The target was the putative dimethylsulfoniopropionate lyase DddL: MHSLSERVEQLRLNDCPDWLYLLHEFDALYRQGSDGGSRPIRTHRKRVRDSLALIVEANPAVNDRPPEVKPVTAHLGRALDLGERGAVQGMSRALARVAGRLTWEYGYEKVPKALARKYAYCEILGPRGPICAERLILGFVLFAPSTTYPQHSHKDIEESYISVAGAWSENDAAVHAPGSLILNRPGLEHRITTGDLSPCLLAYAWTGSEERLNQPGMKLSSPRKARIEKGI

The starting antibody Fv, numbered sequentially along each chain, was: VH: EVQLVQSGAEVKKPGESLKISCKASGYSFTSYWINWVRQMPGKGLEWMGRIYPGDSDTNYAGKFKDQVTISADKSISTAYLQWSSLKASDTAMYYCARLWDNWGYFDYWGQGTLVTVSS VL: DIQMTQSPSSLSASVGDRVTITCRASQDISYYLNWYQQKPGKAPKLLIYDASNLETGVPSRFSGSGSGTDFTFTISSLQPEDIATYYCQQYDNRPYTFGQGTKVEIK

Backbone model:
Amino acid sequence: MHSLSERVEQLRLNDCPDWLYLLHEFDALYRQGSDGGSRPIRTHRKRVRDSLALIVEANPAVNDRPPEVKPVTAHLGRALDLGERGAVQGMSRALARVAGRLTWEYGYEKVPKALARKYAYCEILGPRGPICAERLILGFVLFAPSTTYPQHSHKDIEESYISVAGAWSENDAAVHAPGSLILNRPGLEHRITTGDLSPCLLAYAWTGSEERLNQPGMKLSSPRKARIEKGI
Amino acid sequence: EVQLVQSGAEVKKPGESLKISCKASGYSFTSYWINWVRQMPGKGLEWMGRIYPGDSDTNYAGKFKDQVTISADKSISTAYLQWSSLKASDTAMYYCARLWDNWGYFDYWGQGTLVTVSS
Amino acid sequence: DIQMTQSPSSLSASVGDRVTITCRASQDISYYLNWYQQKPGKAPKLLIYDASNLETGVPSRFSGSGSGTDFTFTISSLQPEDIATYYCQQYDNRPYTFGQGTKVEIK
């Protein structure tokens, strides 16, 4: 009798065309406007794209995560519809292909109960997967209509948001167009406020030191609940 | 315009204490890391450590941990590098430098403070 | 700690020459590497950030390339004002570390 060594094949990005397509749309989103904007914004866009290119070339592991929903995810279908009719429709189509596989979660600190009903995020690429990476985190944040969300910078992390769907403003200023980037910079308070009639879907990216991005519990509660400086 | 202005040159004897300063202007002092870099005579650059003045979070390179103290006074936008007991081997040029945006490169440097510890 | 090894330690070249300096990291640091110029008696000055990006106001004869562990800094046509010591510096992980420096002189 011939005994063959059975291996559990590690799922890899090249085996996952829908994930790969979504990452292609992230690259396109961050390429848009790359020759414009301030130097900090151009540098950040380039960092995201360069990190993503290196990660994709390496054919990283893809580890399934159990799908999870939050109260705000009732708005996801409407957000994707809006995005498909907008300027960044490719991203909305790509996200729709994997929408049922997303793990929606809350942040690392205590979240006010009212806010928990109005937002959630999902990581698609990062230390916690599903697409494994150590020097880049990509994902989405979904907001209900009429949401105010304060942002806080991290000391060792650059964070950006790009609108995929819906209307939003920074610090009650002019409404941002789809594809516009907000960079969460030191010393500036950023407050996201969404419109009254439509949900808002943002793509996000985190670049930072490998040490900071790989910290346990960056996704959700752990015994050490304060992974964002706010809860320390 | 961003400026980092360091305190003047110091001549000290072994065993003496010293606190040198780096005064920042032209930006939000509490929102950027300030780093200290040593350059011994005729040698290269060595990162000593850094402070985030907004919350006094401090990191040291291992060889400088417990050898120096890095601190800041946000009321006067000033960072400090301090020795409790100088050694002749502390003779060097000391630079402060700002870390761009929270992560990256040192975009602004102080002019340097020469510390001479005669043995 | 991540060790940064520059080569050569010093070099001497003529005005107009192409100068190449290499920097090797003891582990993969992605593109998180900067190049600084230090003229005698002066503070270091940033020239190149993130391996290949030219700082504002830096002449285009300066360039950088590489990722992972092997990085290259190039002066395409050496000028008299380029006499300095050049340092690579990684920021992927603390402690941030510099190469030992490369002294560039004119023949």

All structures and binding effects described here were computed, and none was tested by experiment.

Heavy R50F with light Y32V was predicted to be very harmful relative to the starting design. Heavy Arg50 had formed a salt bridge with target Asp156, and light Tyr32 had rested against target Arg135. Losing the charge or the ring could have mattered, but the mutant could not be placed reliably.

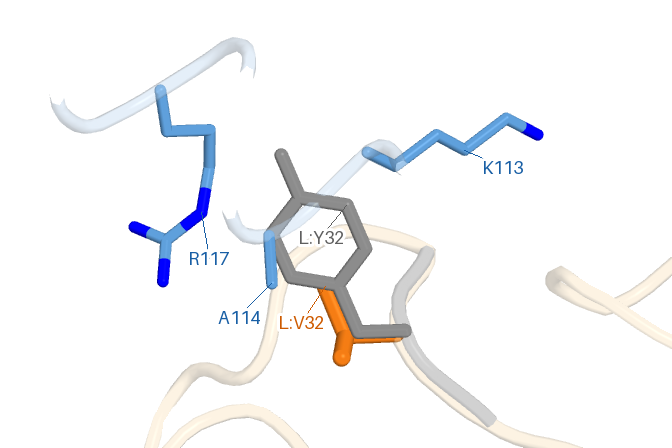
Light Y32V, with the old binder overlaid on the new pose near target Lys113, Ala114 and Arg117 (old side chain gray, new orange, target blue). Dashes in these pictures mark polar contacts in a single prediction; a bond that most other predictions lack is treated as absent in the text.

Heavy W100Y with heavy G104D was predicted to be harmful. Heavy Trp100 had covered target Pro40, Thr43 and Arg47, while heavy Gly104 had grazed that arginine. The new pose was too uncertain to explain the loss.

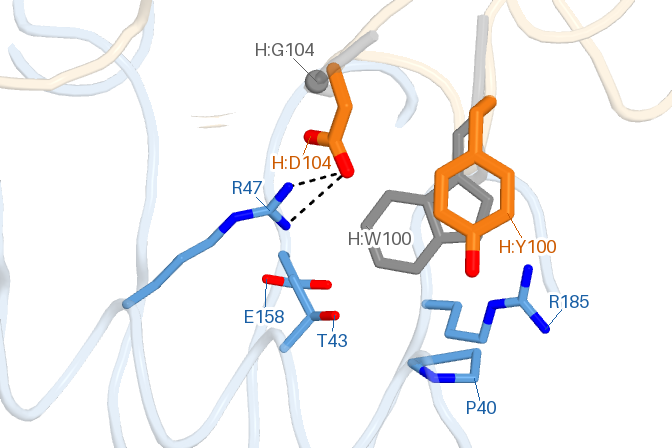
Heavy W100Y and G104D with target Pro40, Thr43, Arg47 and Glu158.

Combining heavy W100Y with light S30Y and N53Y was predicted to be very helpful, and this design became the parent sequence. Light Tyr30 kept the serine's contact with target Arg135 and also reached Leu54 and Ile55, a hydrophobic patch suited to a ring. Light Tyr53 added a hydrogen bond to target Lys46, whereas heavy Tyr100 made weaker contact than tryptophan had. The light mutations thus seemed the likelier source of the gain, though neither was tested alone.

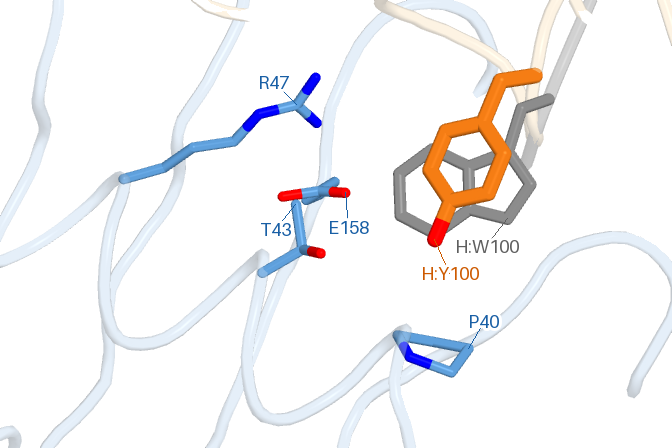
Heavy W100Y with target Pro40, Thr43, Arg47 and Glu158.

Light Y30W, Y53N and Y96W were together predicted to be helpful and were carried forward. The larger ring of light Trp30 added target Ser51 to its contacts, plausibly covering the helix more fully. Light Asn53 stayed against target Lys46 without the hydrogen bond, and light Trp96 made no lasting contact where tyrosine had brushed target Asp156.

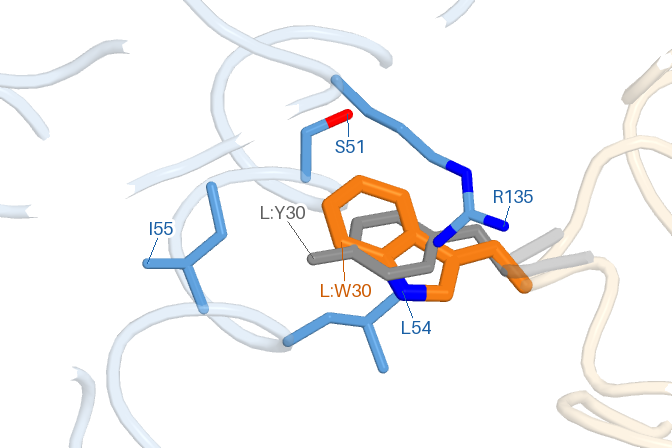
Light Y30W with target Ser51, Leu54, Ile55 and Arg135.

Heavy N102S with light S52D was predicted to be harmful. Heavy Ser102 traded the asparagine's contact with target Pro186 for Asp156, Ile157 and Glu158, and heavy Tyr105 lost its hydrogen bond to target Arg39. Light Asp52 gained a salt bridge to target Lys46 but sat near target Asp50, where repulsion may have offset the benefit.

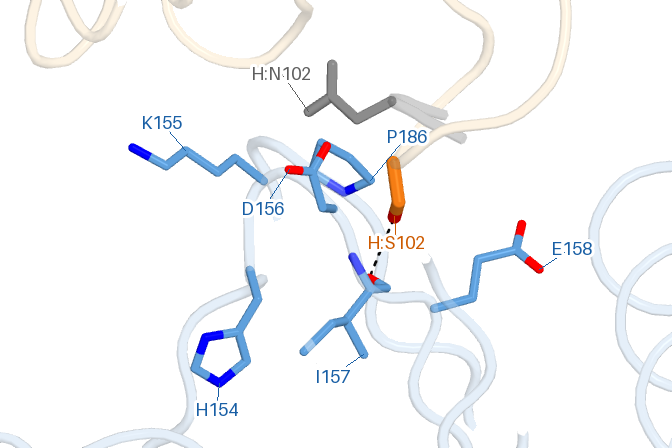
Heavy N102S with target Asp156, Ile157, Glu158 and Pro186.

Pairing heavy N102A with light S52D was also predicted to be harmful. Heavy Ala102 retained target Pro186 and added Asp156, but heavy Ser31 and Tyr32 came away from the proline. Light Asp52 met the same mixed charges as before. Since both designs shared it, neither loss could be assigned to heavy position 102.

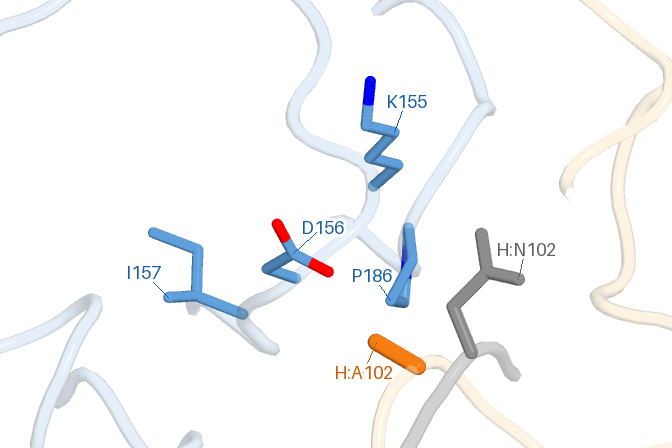
Heavy N102A with target Lys155, Asp156, Ile157 and Pro186.

The design with heavy N102D and G104S was predicted to be very harmful. Heavy Asp102 gained hydrogen bonds to the target backbone at Lys155 and Asp156, and heavy Ser104 bonded to target Arg47. These may have been outweighed by placing a carboxylate beside the acidic target Asp156, or by heavy Ser31 and Tyr32 again leaving target Pro186.

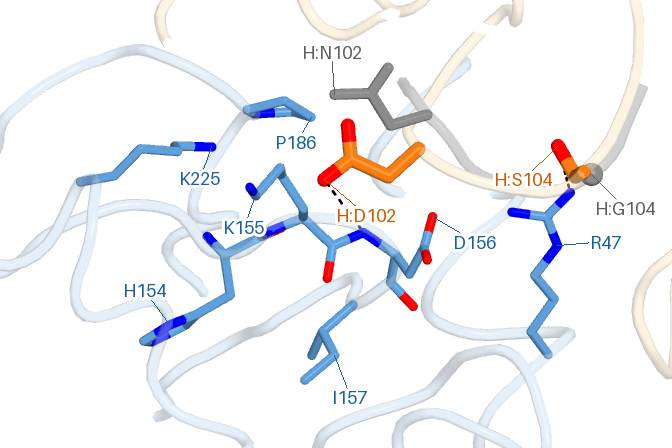
Heavy N102D and G104S with target Arg47, Lys155, Asp156 and Pro186.

Heavy R98K with light N53R was predicted to be harmless but brought no gain, so the parent sequence stood. Neither side chain at heavy position 98 held onto the target, and light Arg53 lay against target Lys46 much as asparagine had.

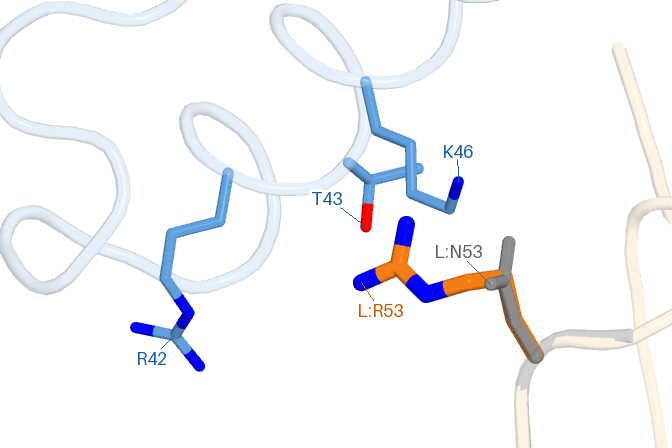
Light N53R with target Arg42, Thr43 and Lys46.

Heavy Y100W, N102K and G104S with light S52D were predicted to be helpful, giving a new parent sequence. Where asparagine had leaned on target Pro186, heavy Lys102 also hydrogen-bonded to target Ser153 and the backbone of His154, Ile157 and Asn184. Its positive charge probably suited the adjacent target Asp156 and Glu158. Heavy Trp100 turned glancing contacts with target Arg39, Pro40 and Thr43 into close packing. Heavy Ser104 and Asp101 engaged target Arg47, and light Asp52 paired with target Lys46. Any of these could have contributed.

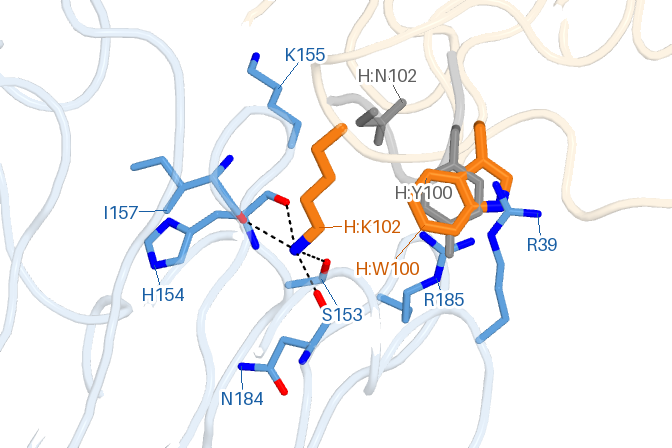
Heavy N102K and Y100W with target Arg39, Ser153, His154, Ile157 and Asn184.

Heavy R50Y, R98K and K102S were predicted to be harmless, roughly matching the parent sequence without replacing it. Heavy Tyr50 gave up the salt bridge to target Asp156. Heavy Ser102 lost much of the lysine's reach but kept the hydrogen bonds to the backbone of target His154 and Ile157. New bonds from heavy Ser31 and Tyr32 to the backbone of target Gly187 and Pro186 may have compensated.

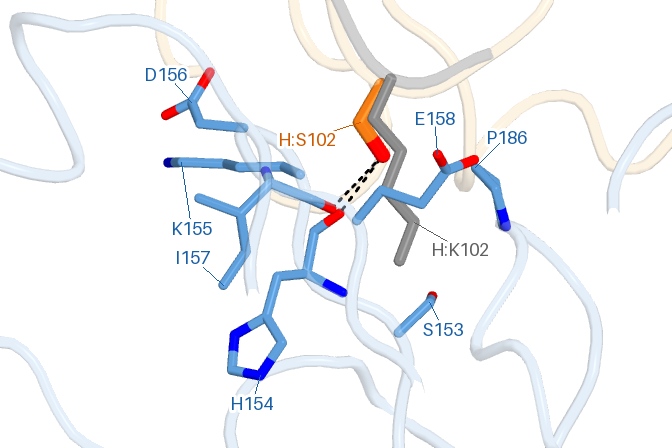
Heavy K102S with target His154, Lys155, Asp156 and Ile157.

Heavy Y32E, K102L, W103S and S104W with light N93R were predicted to be very harmful. Heavy Glu32 lost target Pro186, and heavy Leu102 lacked the lysine's side-chain hydrogen bonds. Heavy Ser103 surrendered the packing along target Thr207 to Ser209, part of which heavy Trp104 took over. This apparent rearrangement of the heavy CDR3 loop may have cost more than light Arg93 recovered by pairing with target Glu210.

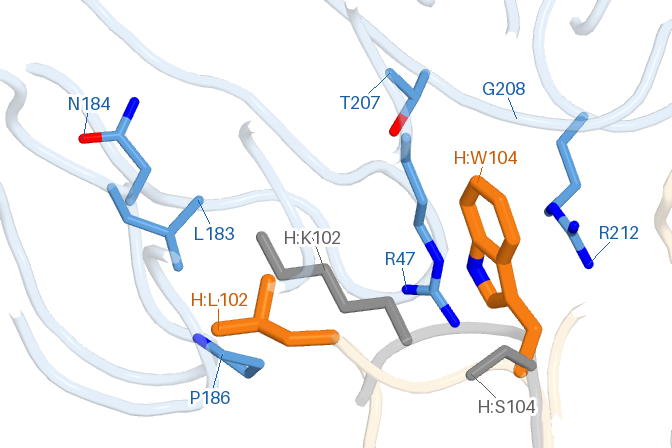
Heavy K102L and S104W with target Arg47, Pro186, Thr207 and Gly208.

Combining heavy W100Y and K102Q with light D52S was predicted to be harmful. Heavy Tyr100 kept a backbone hydrogen bond to target Arg185 but lost the tryptophan's packing. Heavy Gln102 bonded to the backbone of target Lys155 and Asp156 without supplying a positive charge, and light Ser52 gave up the salt bridge to target Lys46. Each was a plausible cost.

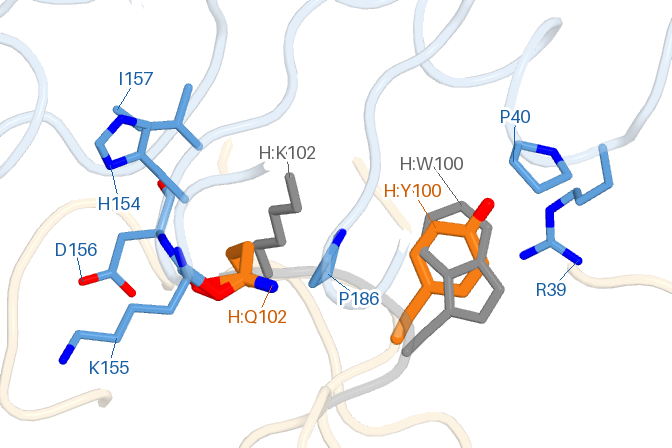
Heavy K102Q and W100Y with target Arg39, Pro40, Lys155 and Asp156.

Heavy Y32W, Y52M, D101N and Y105D with light Y49K were predicted to be very harmful. The replaced tyrosines had contacted target Pro186, Lys155 and Arg39, and heavy Asp101 had paired with target Arg47. Removing that acid and putting a lysine near target Arg39 might have suited the basic helix poorly, but no trustworthy pose emerged to show it.

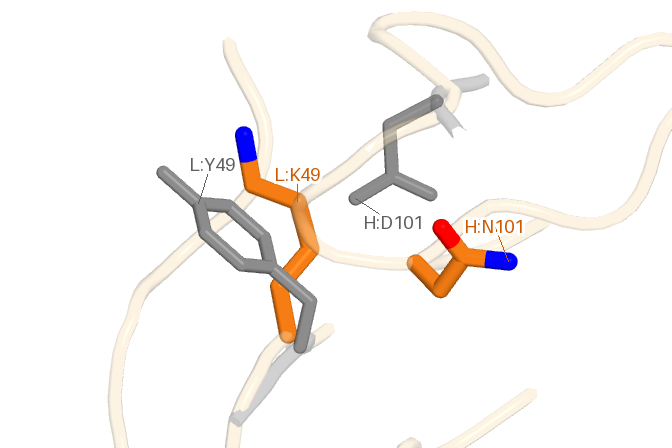
Heavy D101N and light Y49K, with the old binder overlaid on the new pose and no target residue near enough to draw.

Heavy R98K, Y105H and Y108S were predicted to be harmless, making little difference, and the parent sequence was retained. Heavy His105 lost the tyrosine's hydrogen bond to target Arg39, suggesting that this bond was dispensable. Heavy positions 98 and 108 had no persistent target contact before or after.

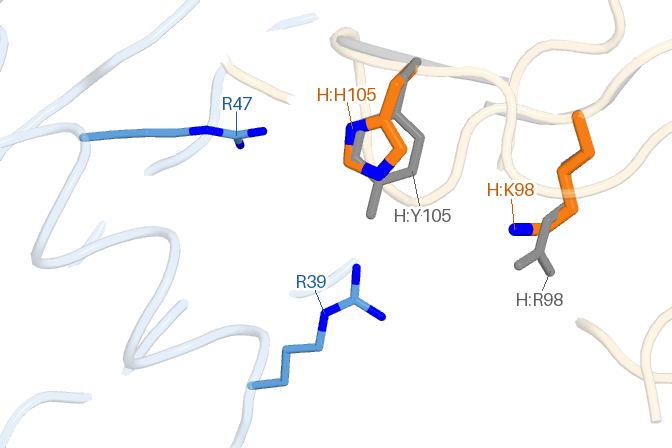
Heavy Y105H and R98K with target Arg39 and Arg47.

The design with heavy G54D, R98K, K102A, Y105H and Y108S was predicted to be helpful and became the parent sequence. Only G54D and K102A distinguished it from the preceding design, pointing to one or both in this background. The contacts did not explain the gain: heavy Asp54, like glycine, made no stable contact, and heavy Ala102 reduced the lysine's network to packing against target Asp156 and Ile157.

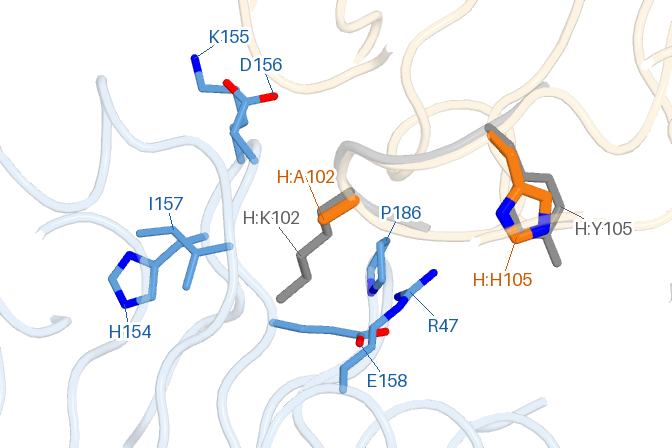
Heavy K102A and Y105H with target Arg47, Asp156 and Ile157.

Light I29G with light Y31L was predicted to be harmful. Light Tyr31 had lain along the target helix, hydrogen-bonding to Ser51 and the backbone of Arg47. Leucine, lacking the ring and hydroxyl, kept only the packing against target Asp50 and Leu54. Light Gly29 lost a faint contact with target Arg135 and may also have loosened its own loop.

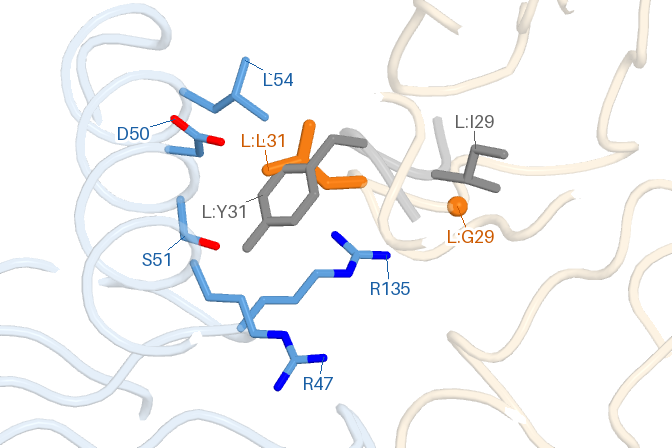
Light Y31L and I29G with target Arg47, Asp50, Ser51, Leu54 and Arg135.

The best design overall carried heavy G54D, R98K, N102A, G104S, Y105H and Y108S with light S30W, S52D and Y96W. It had a confidently modeled interface and was predicted to be far better than the start: VH: EVQLVQSGAEVKKPGESLKISCKASGYSFTSYWINWVRQMPGKGLEWMGRIYPDDSDTNYAGKFKDQVTISADKSISTAYLQWSSLKASDTAMYYCAKLWDAWSHFDSWGQGTLVTVSS VL: DIQMTQSPSSLSASVGDRVTITCRASQDIWYYLNWYQQKPGKAPKLLIYDADNLETGVPSRFSGSGSGTDFTFTISSLQPEDIATYYCQQYDNRPWTFGQGTKVEIK

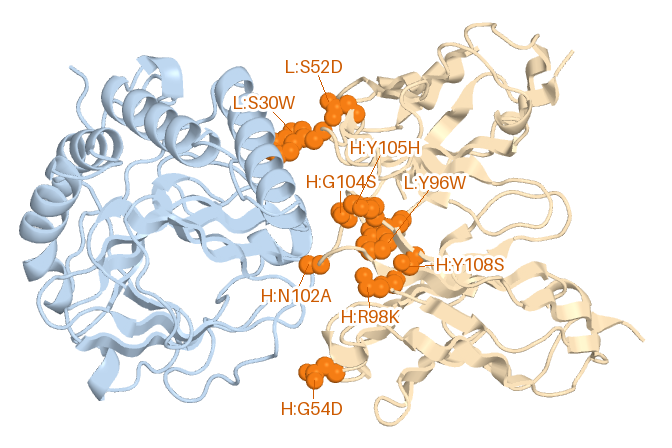
The whole final complex, with the target pale blue, the binder pale orange and side chains that differ from the start as orange spheres.

Against DddL, the predictions favored aromatic side chains along the target's helical surface from Arg39 to Ile55: tryptophan at light 30, tyrosine at light 31 and, in the later designs, tryptophan at heavy 100. Acids complemented its basic residues, with light Asp50 and heavy Asp101 at target Arg47 and light Glu55 at target Arg39. Light Asp52 at target Lys46 and heavy Ser104 at target Arg47 appeared in both gains and losses.

Elsewhere, the favored designs kept heavy Trp103 along target Thr207 to Ser209, heavy Tyr32 on target Pro186, heavy Asp55 and Asp57 at target Lys155, and heavy Trp33 and Arg50 at target Asp156. Heavy position 102 accepted lysine, alanine or serine depending on the accompanying mutations, so more contacts there did not reliably mean better predicted binding. The predictions disfavored designs that put an acid at heavy 102, neutralized heavy Asp101, or stripped the rings from light 31 or heavy 103, although each of these changes was tried only alongside others.